Interviewer: Which surface of the target, a bacterial MIP18 family-like domain-containing protein, does this nanobody cover?

Designer: Mostly two helices and their neighbouring loops, where exposed hydrophobic side chains lie among charged and polar ones. Every structure and outcome here comes from computation, and none from an assay.

Interviewer: The target sequence is MSGKPYKMNSNNLKEKIMETLHKVIDPETGIDVVSMGLIKKLEVTDDEKVELIFSPSMPTCPLGFKLAFDIRNAISQVEGVRQIDMQVTDFIYADKLNQILSEVDRTL

The starting binder is QVQLQESGGGLVQAGGSLRLSCAASGRLFSRDVMGWFRQAPGKEREFVAAIIWGGRIINYADSVKGRFTISRDNAKNTVYLQMNSLKPEDTAVYYCAAFVFLRDGGVDLYWGQGTQVTVSS

Predicted structure:
């Protein structure tokens, strides 16, 4: 028991991430992105990598960009998160937005 | 707080060129995203181009790729959109946008007032 590497409980970290995402509000509906069903996948791996899929409710609206950035930035503030792999789906600009999201990580 | 001021719109014949400018007041950081969106009458505002303030990756909507170029001048706190080979379908109000990543986990979205681009056939 003592002497083994200690890892964060991935279920505890996942719960904290879900809590944070409940604070990300779609301004058109006033409802958070989790309750709206816009988070299609959320997993936390053993090395504290967050994998998530976001599908905006309006596939052509610029709000999809802001909400994706909101989600990414909110998760980045959660203690224990070491890496975020976020993919946007069901959005006319998904490929472009996914490229931007990957570059945001590399610039700082 | 960031304030955005577009300029450079106008009336131009098909095949022509225009250069839009967006001057930002306030500080932008390397992770912030600047971009251009456009809205034609009766349509939703659509993505045109984006650039990361401190990065080199540039993204374009497929409809403008090869004709439009986004660039930035960090010293002037300004983003540009060079629009070549303009088509009547490019007629819209063009909006500058800034996505400012906050330290507390939020992202602020700022819009300019818009500049009209009208492409006559």
């Amino acid at each position: 028991m003592s002497g083994k590497p200690y890892k964060m409980n991935s279920n505890n970290l996942k719960e904290k991430i879900m809590e944070t995402l409940h604070k990300v509000i779609d301004p058109e509906t006033g409802i958070d992105v989790v309750s709206m069903g816009l988070i299609k996948k959320l997993e936390v791996t053993d090395d504290e990598k967050v994998e998530l899929i976001f599908s905006p409710s309006m596939p052509t609206c610029p709000l999809g960009f802001k909400l994706a950035f909101d989600i990414r930035n909110a998760i980045s503030q959660v203690e224990g998160v070491r890496q975020i792999d976020m993919q946007v789906t069901d959005f006319i600009y998904a490929d472009k937005l996914n490229q931007i999201l990957s570059e945001v990580d590399r610039t700082l | 707080q960031v304030q955005l001021q577009e300029s450079g719109g106008g009336l131009v014949q098909a095949g022509g060129s225009l250069r839009l400018s967006c001057a930002a007041s306030g500080r932008l950081f390397s992770r912030d995203v600047m971009g251009w969106f456009r809205q034609a009458p009766g349509k939703e505002r659509e993505f045109v181009a984006a650039i990361i303030w401190g990065g080199r990756i540039i993204n374009y909507a497929d409809s403008v790729k090869g004709r439009f170029t986004i660039s930035r001048d960090n010293a002037k706190n300004t983003v540009y959109l060079q629009m070549n080979s303009l088509k009547p379908e490019d007629t819209a109000v063009y909006y500058c946008a800034a996505f400012v990543f906050l330290r507390d986990g939020g992202v602020d979205l700022y819009w300019g007032q818009g500049t009209q681009v009208t492409v006559s056939s």

Numbering runs sequentially along each chain, without an antibody scheme, and mutations are always in the binder. For the first trial, I57 in CDR2 rests against target E103. Can I order I57->N without worrying about the prediction?

Designer: Yes, predicted binding improves, so this becomes the running best. N57 still rests against E103. The contacts don't explain the gain, though an amide may suit a carboxylate neighbour better than a hydrocarbon does.

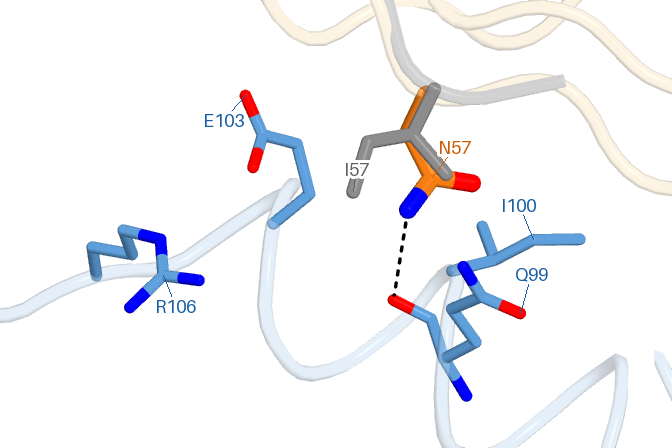
I57->N near target Q99, I100, E103 and R106, with the old side chain gray, the new one orange and target residues blue. Here and below, any dashes link polar atoms that lie close in one sampled model; some don't hold up in repeat predictions, and the text doesn't count them.

Interviewer: F99 in CDR3 lies against target F65, K66 and F69. Give me a call on F99->V: keep, cut or indifferent?

Designer: Cut; predicted binding is far worse, and the binder has no reliable placement. Valine is probably too short to fill the space the ring occupies beside the target's phenylalanines.

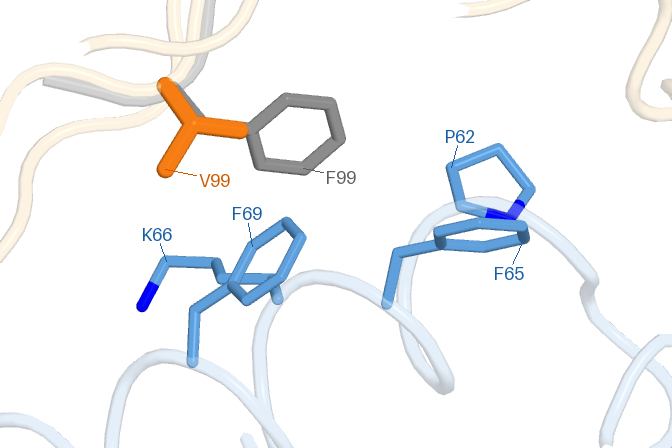
F99->V laid onto the earlier design's pose, with target P62, F65, K66 and F69.

Interviewer: D104 in CDR3 only grazes target Q77. Does D104->G make the modelled binding better?

Designer: Yes, it goes up, and G104 joins N57 in the running best. Its backbone hydrogen-bonds to Q77. Glycine's flexibility may let the loop turn toward that residue.

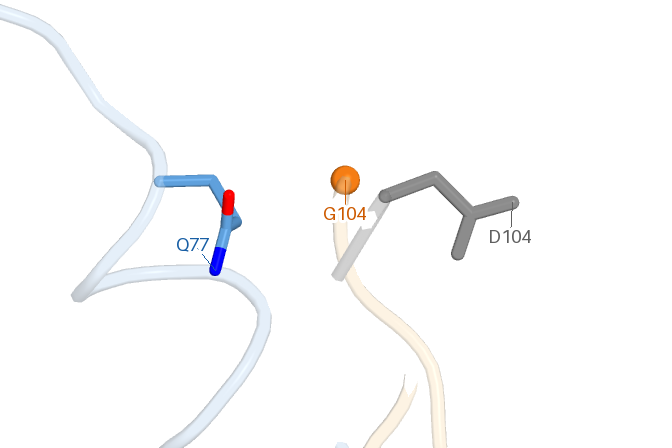
D104->G beside target Q77.

Interviewer: I52 in CDR2 touches target I100, E103 and V104. Is the I52->V variant predicted to bind worse than the running best?

Designer: No, they're comparable, and I52 stays. Valine keeps only the E103 contact, while binder R56 and N57 gain hydrogen bonds to target E103 and Q99, respectively. Those may offset the lost packing.

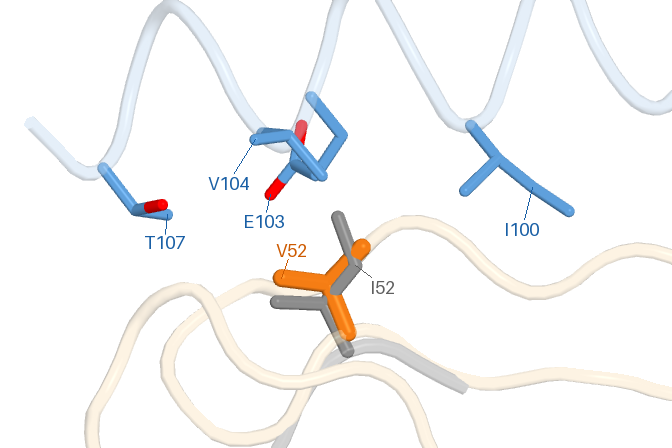
I52->V with target I100, E103, V104 and T107.

Interviewer: G54 in CDR2 has no consistent contact with the target. Were the binder to carry G54->S, how would it fare?

Designer: Likely on par with the running best, so it isn't adopted. Serine makes no lasting contact either. Elsewhere, binder R31 gains a hydrogen bond to target N73, while binder R56 approaches the like-charged target R106.

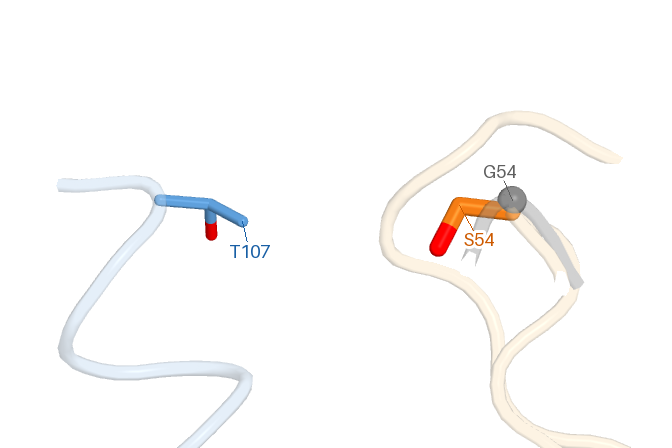
G54->S near target T107.

Interviewer: Binder V107 in CDR3 packs against target F69 and D70, and its backbone hydrogen-bonds to K66 and D70. How does V107->T change predicted affinity?

Designer: It probably leaves it unchanged, and valine stays. Threonine keeps the backbone bonds and F69 contact, and swaps packing on D70 for a hydrogen bond, apparently an even trade. Binder N57 gains a bond to target Q99's backbone, while binder R31 loses target L108.

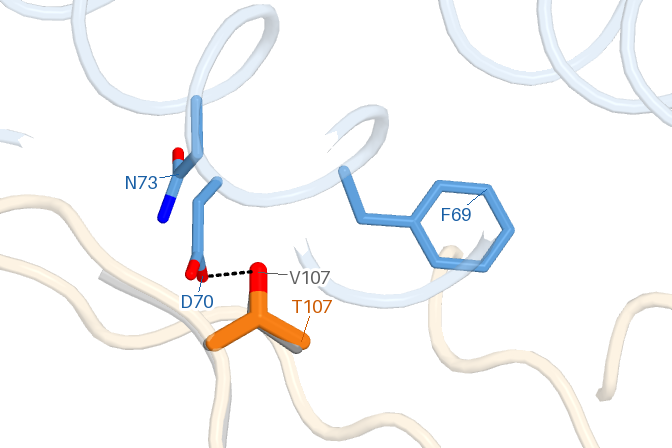
Binder V107->T with target F69, D70 and N73.

Interviewer: Now R31->K/I52->V/I58->T/V107->T. R31 in CDR1 touches target L108, I58 in CDR2 has no stable contact, and I52 and V107 sit as before. Can I order this without expecting to lose binding?

Designer: Yes, predicted binding improves, and all four enter the running best. K31 packs against target V104 and T107 and hydrogen-bonds to their backbones, despite nearing the positive R72. V52 touches target E103, V104 and T107, binder T107 bonds to D70, and T58 makes no regular contact.

Binder S30 also bonds to target L108's backbone, and R56 to target E103. A closer fit around the target's C-terminal end may explain the gain, but no single mutation can take the credit.

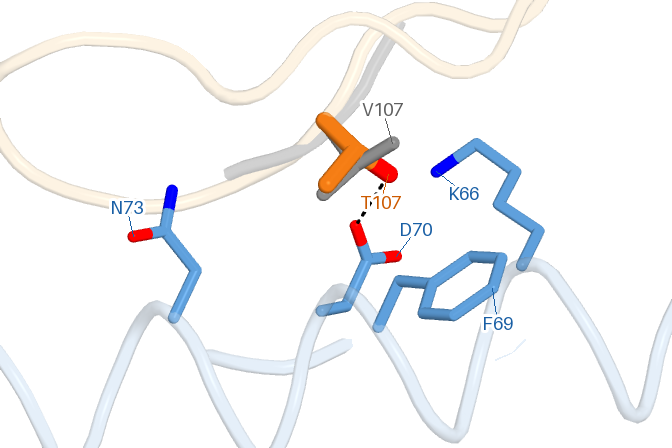
Binder V107->T with target K66, F69, D70 and N73.

Interviewer: Binder N57 now hydrogen-bonds to target E103. In CDR3, F101 touches target F69, N73 and V104, G106's backbone bonds to N73, and L109 leans on K66. Keep, cut or indifferent on N57->L/F101->Y/G106->D/L109->P?

Designer: Cut; modelled binding worsens greatly. L57 loses the side-chain bond to E103, Y101 shifts from F69 and N73 toward R72, and D106 loses N73, though P109 still touches K66. Binder E44, F47 and L102 lose hydrogen bonds too. New contacts appear, suggesting a shifted fit, but the blame can't be assigned to one mutation.

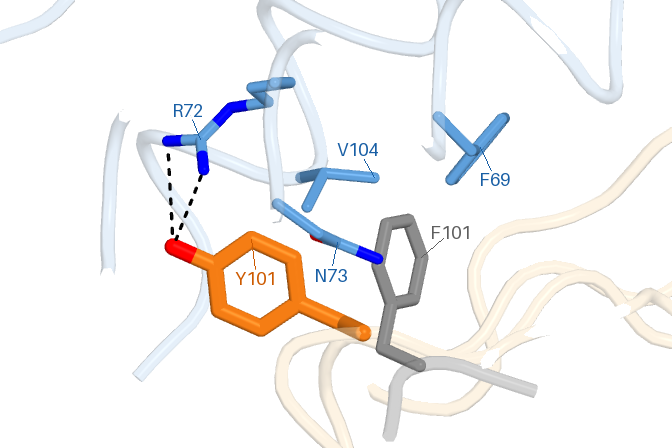
F101->Y with target F69, R72, N73 and V104.

Interviewer: G55 in CDR2 just brushes target E103 and T107. Does G55->Y give better predicted binding?

Designer: No, it's worse, so glycine stays. Tyrosine packs against target R106 and bonds to target T107. However, binder S30 and K31 lose their bonds to the L108 and V104 backbones, and V52 loses target T107. The ring seems to disturb more useful contacts than it adds.

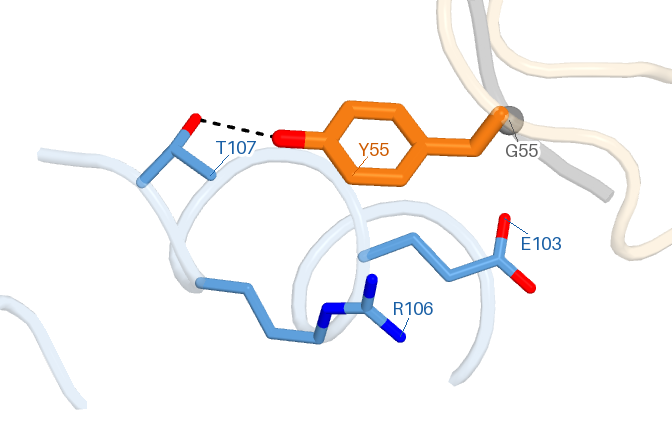
G55->Y with target E103, R106 and T107.

Interviewer: R56 in CDR2 bonds through its backbone to target E103. Is the R56->Y variant expected to bind worse than the running best?

Designer: No, they're comparable, and R56 remains. Tyrosine makes the same backbone bond, which presumably depends little on the side chain.

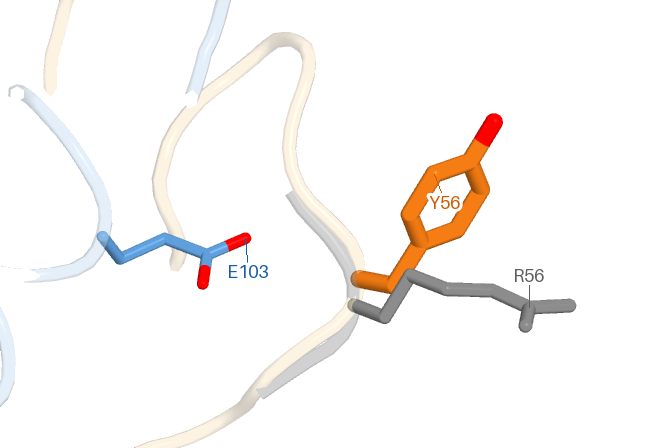
R56->Y beside target E103.

Interviewer: Binder T107 touches target F69 and hydrogen-bonds to K66 and D70. Were the binder to carry T107->S, how would it fare?

Designer: Likely level with the running best, which keeps threonine. Serine holds those bonds but loses F69. Binder G104 also loses its bond to target Q77, while binder W111 gains packing on P62. Since valine, threonine and serine are all tolerated, the backbone bonds they share may matter most.

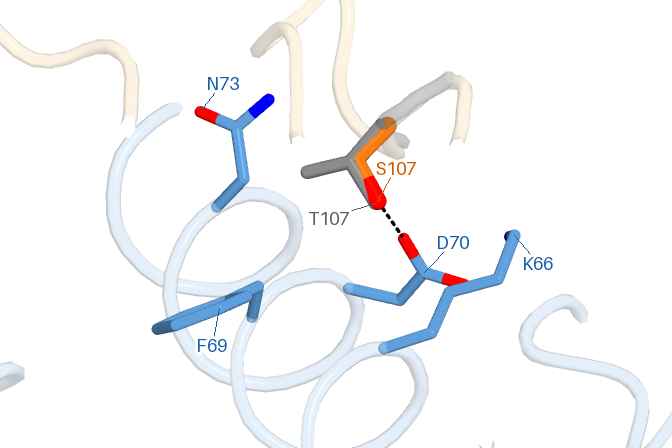
Binder T107->S with target K66, F69, D70 and N73.

Interviewer: V33 in CDR1 touches target F69 and I100, and L102 in CDR3 bonds through its backbone to N73. Binder F99 and T107 both sit against F69. How does V33->I/F99->M/L102->N/T107->R change predicted affinity?

Designer: It lowers it sharply, so none is kept. No dependable structure of the complex emerges. Losing the F99 ring is a plausible cause, as is crowding from arginine, but this trial can't separate the mutations.

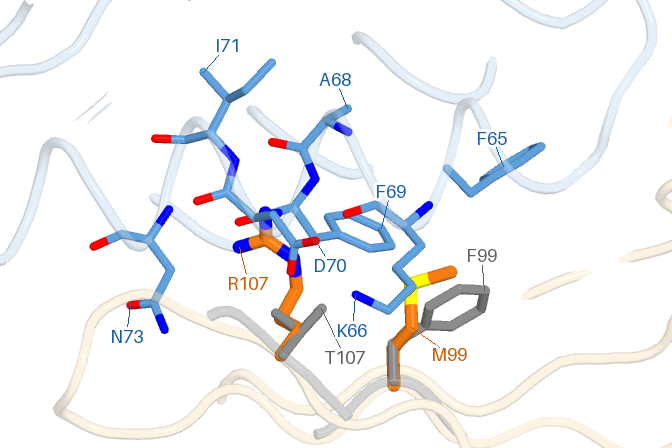
Binder T107->R/F99->M laid onto the earlier design's pose, with target F65, K66, F69, D70 and N73 among the residues drawn.

Interviewer: Binder G55 and N57 sit by target E103, N59 in CDR2 touches I100, and F101 covers F69, N73 and V104. Can I order G55->K/N57->H/N59->Y/F101->V without expecting a loss?

Designer: No, predicted binding drops steeply, and the running best stands. The binder's placement is too uncertain to read contacts from. Extra bulk in CDR2 and a missing ring in CDR3 could both contribute.

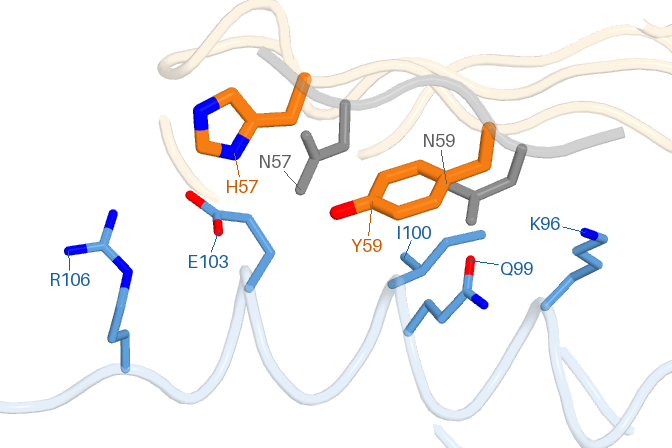
N59->Y/N57->H with target K96, Q99, I100, E103 and R106.

Interviewer: Binder V52 touches target E103, V104 and T107, G55 and N57 sit as before, and G104 bonds to Q77. What's your call on V52->I/G55->S/N57->T/G104->D?

Designer: Cut; modelled binding worsens. I52 loses target T107, S55 has no persistent contact, T57 touches E103 without hydrogen bonds, and D104 hardly reaches Q77. Binder S30 and K31 also lose their bonds to the target's backbone. Undoing the earlier gains at 57 and 104 may contribute, though neither is isolated here.

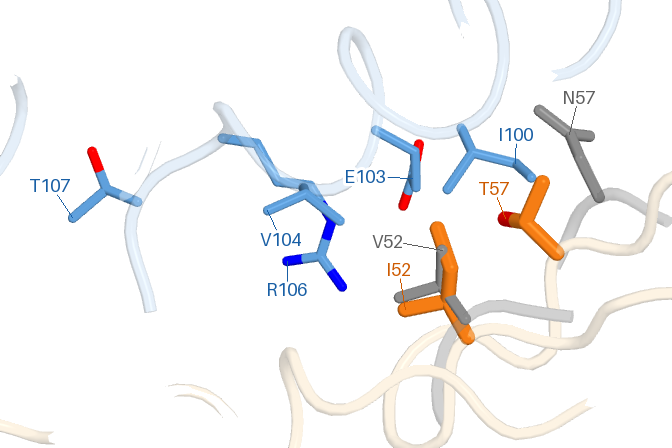
V52->I/N57->T with target I100, E103, V104, R106 and T107.

Interviewer: Binder K31 packs against target V104 and T107 and bonds to their backbones. Does K31->R improve predicted binding?

Designer: No, it stays about the same, and lysine remains. Arginine reproduces those contacts, including the proximity to target R72. Either long, positive side chain seems able to reach the backbone carbonyls, so the four-mutation gain probably doesn't depend on lysine specifically.

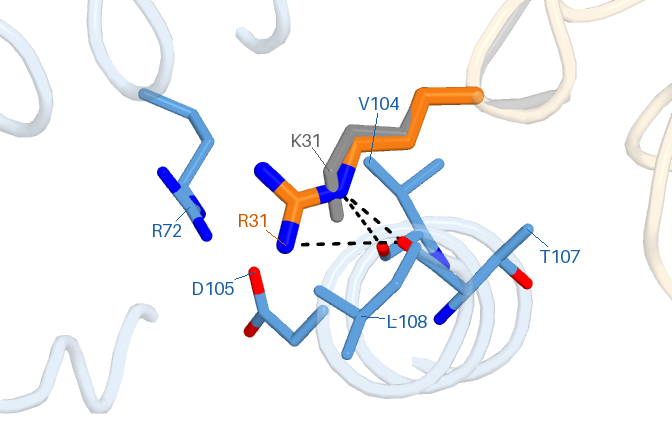
K31->R with target R72, V104, D105, T107 and L108.

Interviewer: Binder F99 still lies against target F65, K66 and F69. Is the F99->K variant predicted to bind worse than the running best?

Designer: Yes, far worse, with no trustworthy pose, so F99 stays. Lysine would put a positive charge in a hydrophobic patch beside target K66. Valine fares badly without any charge, though, so the missing aromatic ring is the likelier common cause.

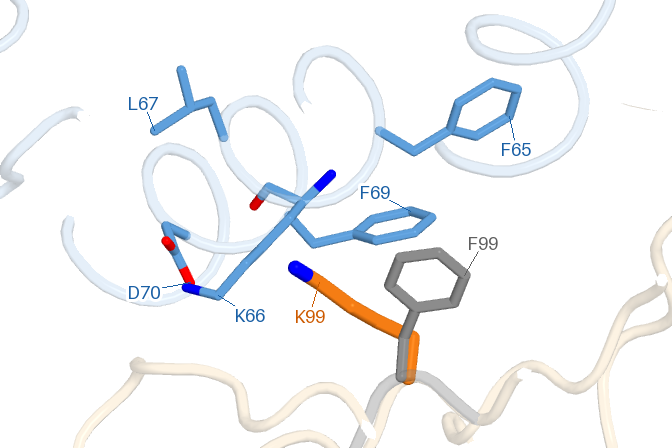
F99->K laid onto the earlier design's pose, with target F65, K66, L67, F69 and D70.

Interviewer: Binder F101 rests on target F69, N73 and V104. Were the binder to carry F101->Y alone, how would it fare?

Designer: Likely worse than the running best, so phenylalanine stays. Tyrosine touches the same residues, so the contacts don't explain the drop. Its hydroxyl may be costly to bury.

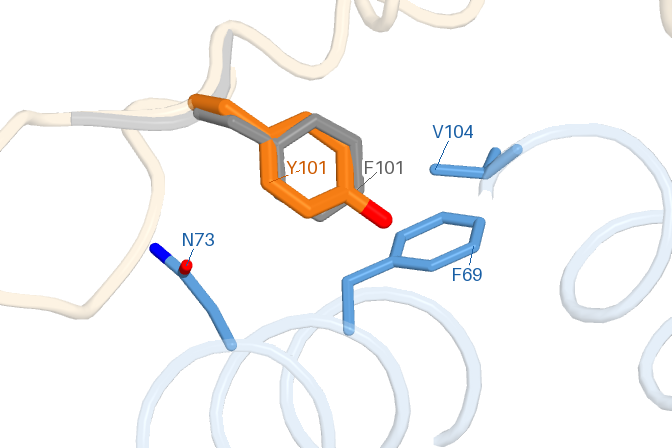
F101->Y with target F69, N73 and V104.

Interviewer: Which design comes out best overall?

Designer: The one carrying R31->K/I52->V/I57->N/I58->T/D104->G/V107->T. It has a confidently modelled interface and is predicted to bind far better than the start.

Its sequence is QVQLQESGGGLVQAGGSLRLSCAASGRLFSKDVMGWFRQAPGKEREFVAAIVWGGRNTNYADSVKGRFTISRDNAKNTVYLQMNSLKPEDTAVYYCAAFVFLRGGGTDLYWGQGTQVTVSS

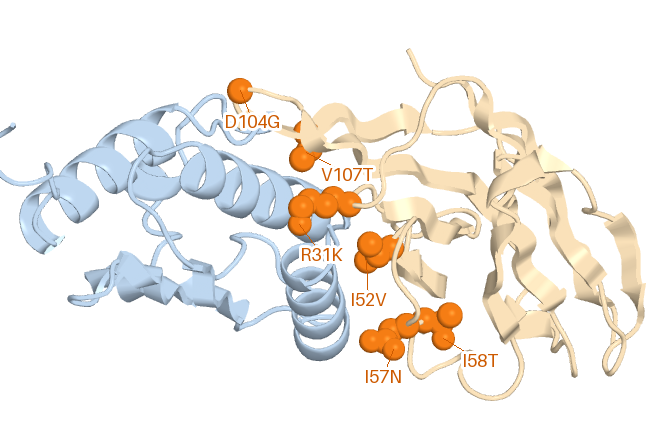
The whole final complex, with the target pale blue, the binder pale orange and side chains that differ from the start as orange spheres.

Interviewer: So what does this target want from a binder?

Designer: The predictions favor phenylalanine at binder 99 and 101, covering the patch around target F65, F69 and V104. Framework F37, R45 and F47 extend that cover toward target P62 and Y93, and binder D62 pairs with target K96, though no trial tests these.

Around that core, they favor asparagine at binder 57 beside target E103, glycine at binder 104 near Q77, and a small side chain at binder 107 with its backbone bonded to K66 and D70. Lysine or arginine at binder 31 can reach the target's C-terminal backbone. Binder 54 and 56 tolerate the replacements tried.

They disfavor losing the ring at binder 99, adding a hydroxyl at 101, and putting bulk at 55, where new contacts appear to come at the expense of existing ones.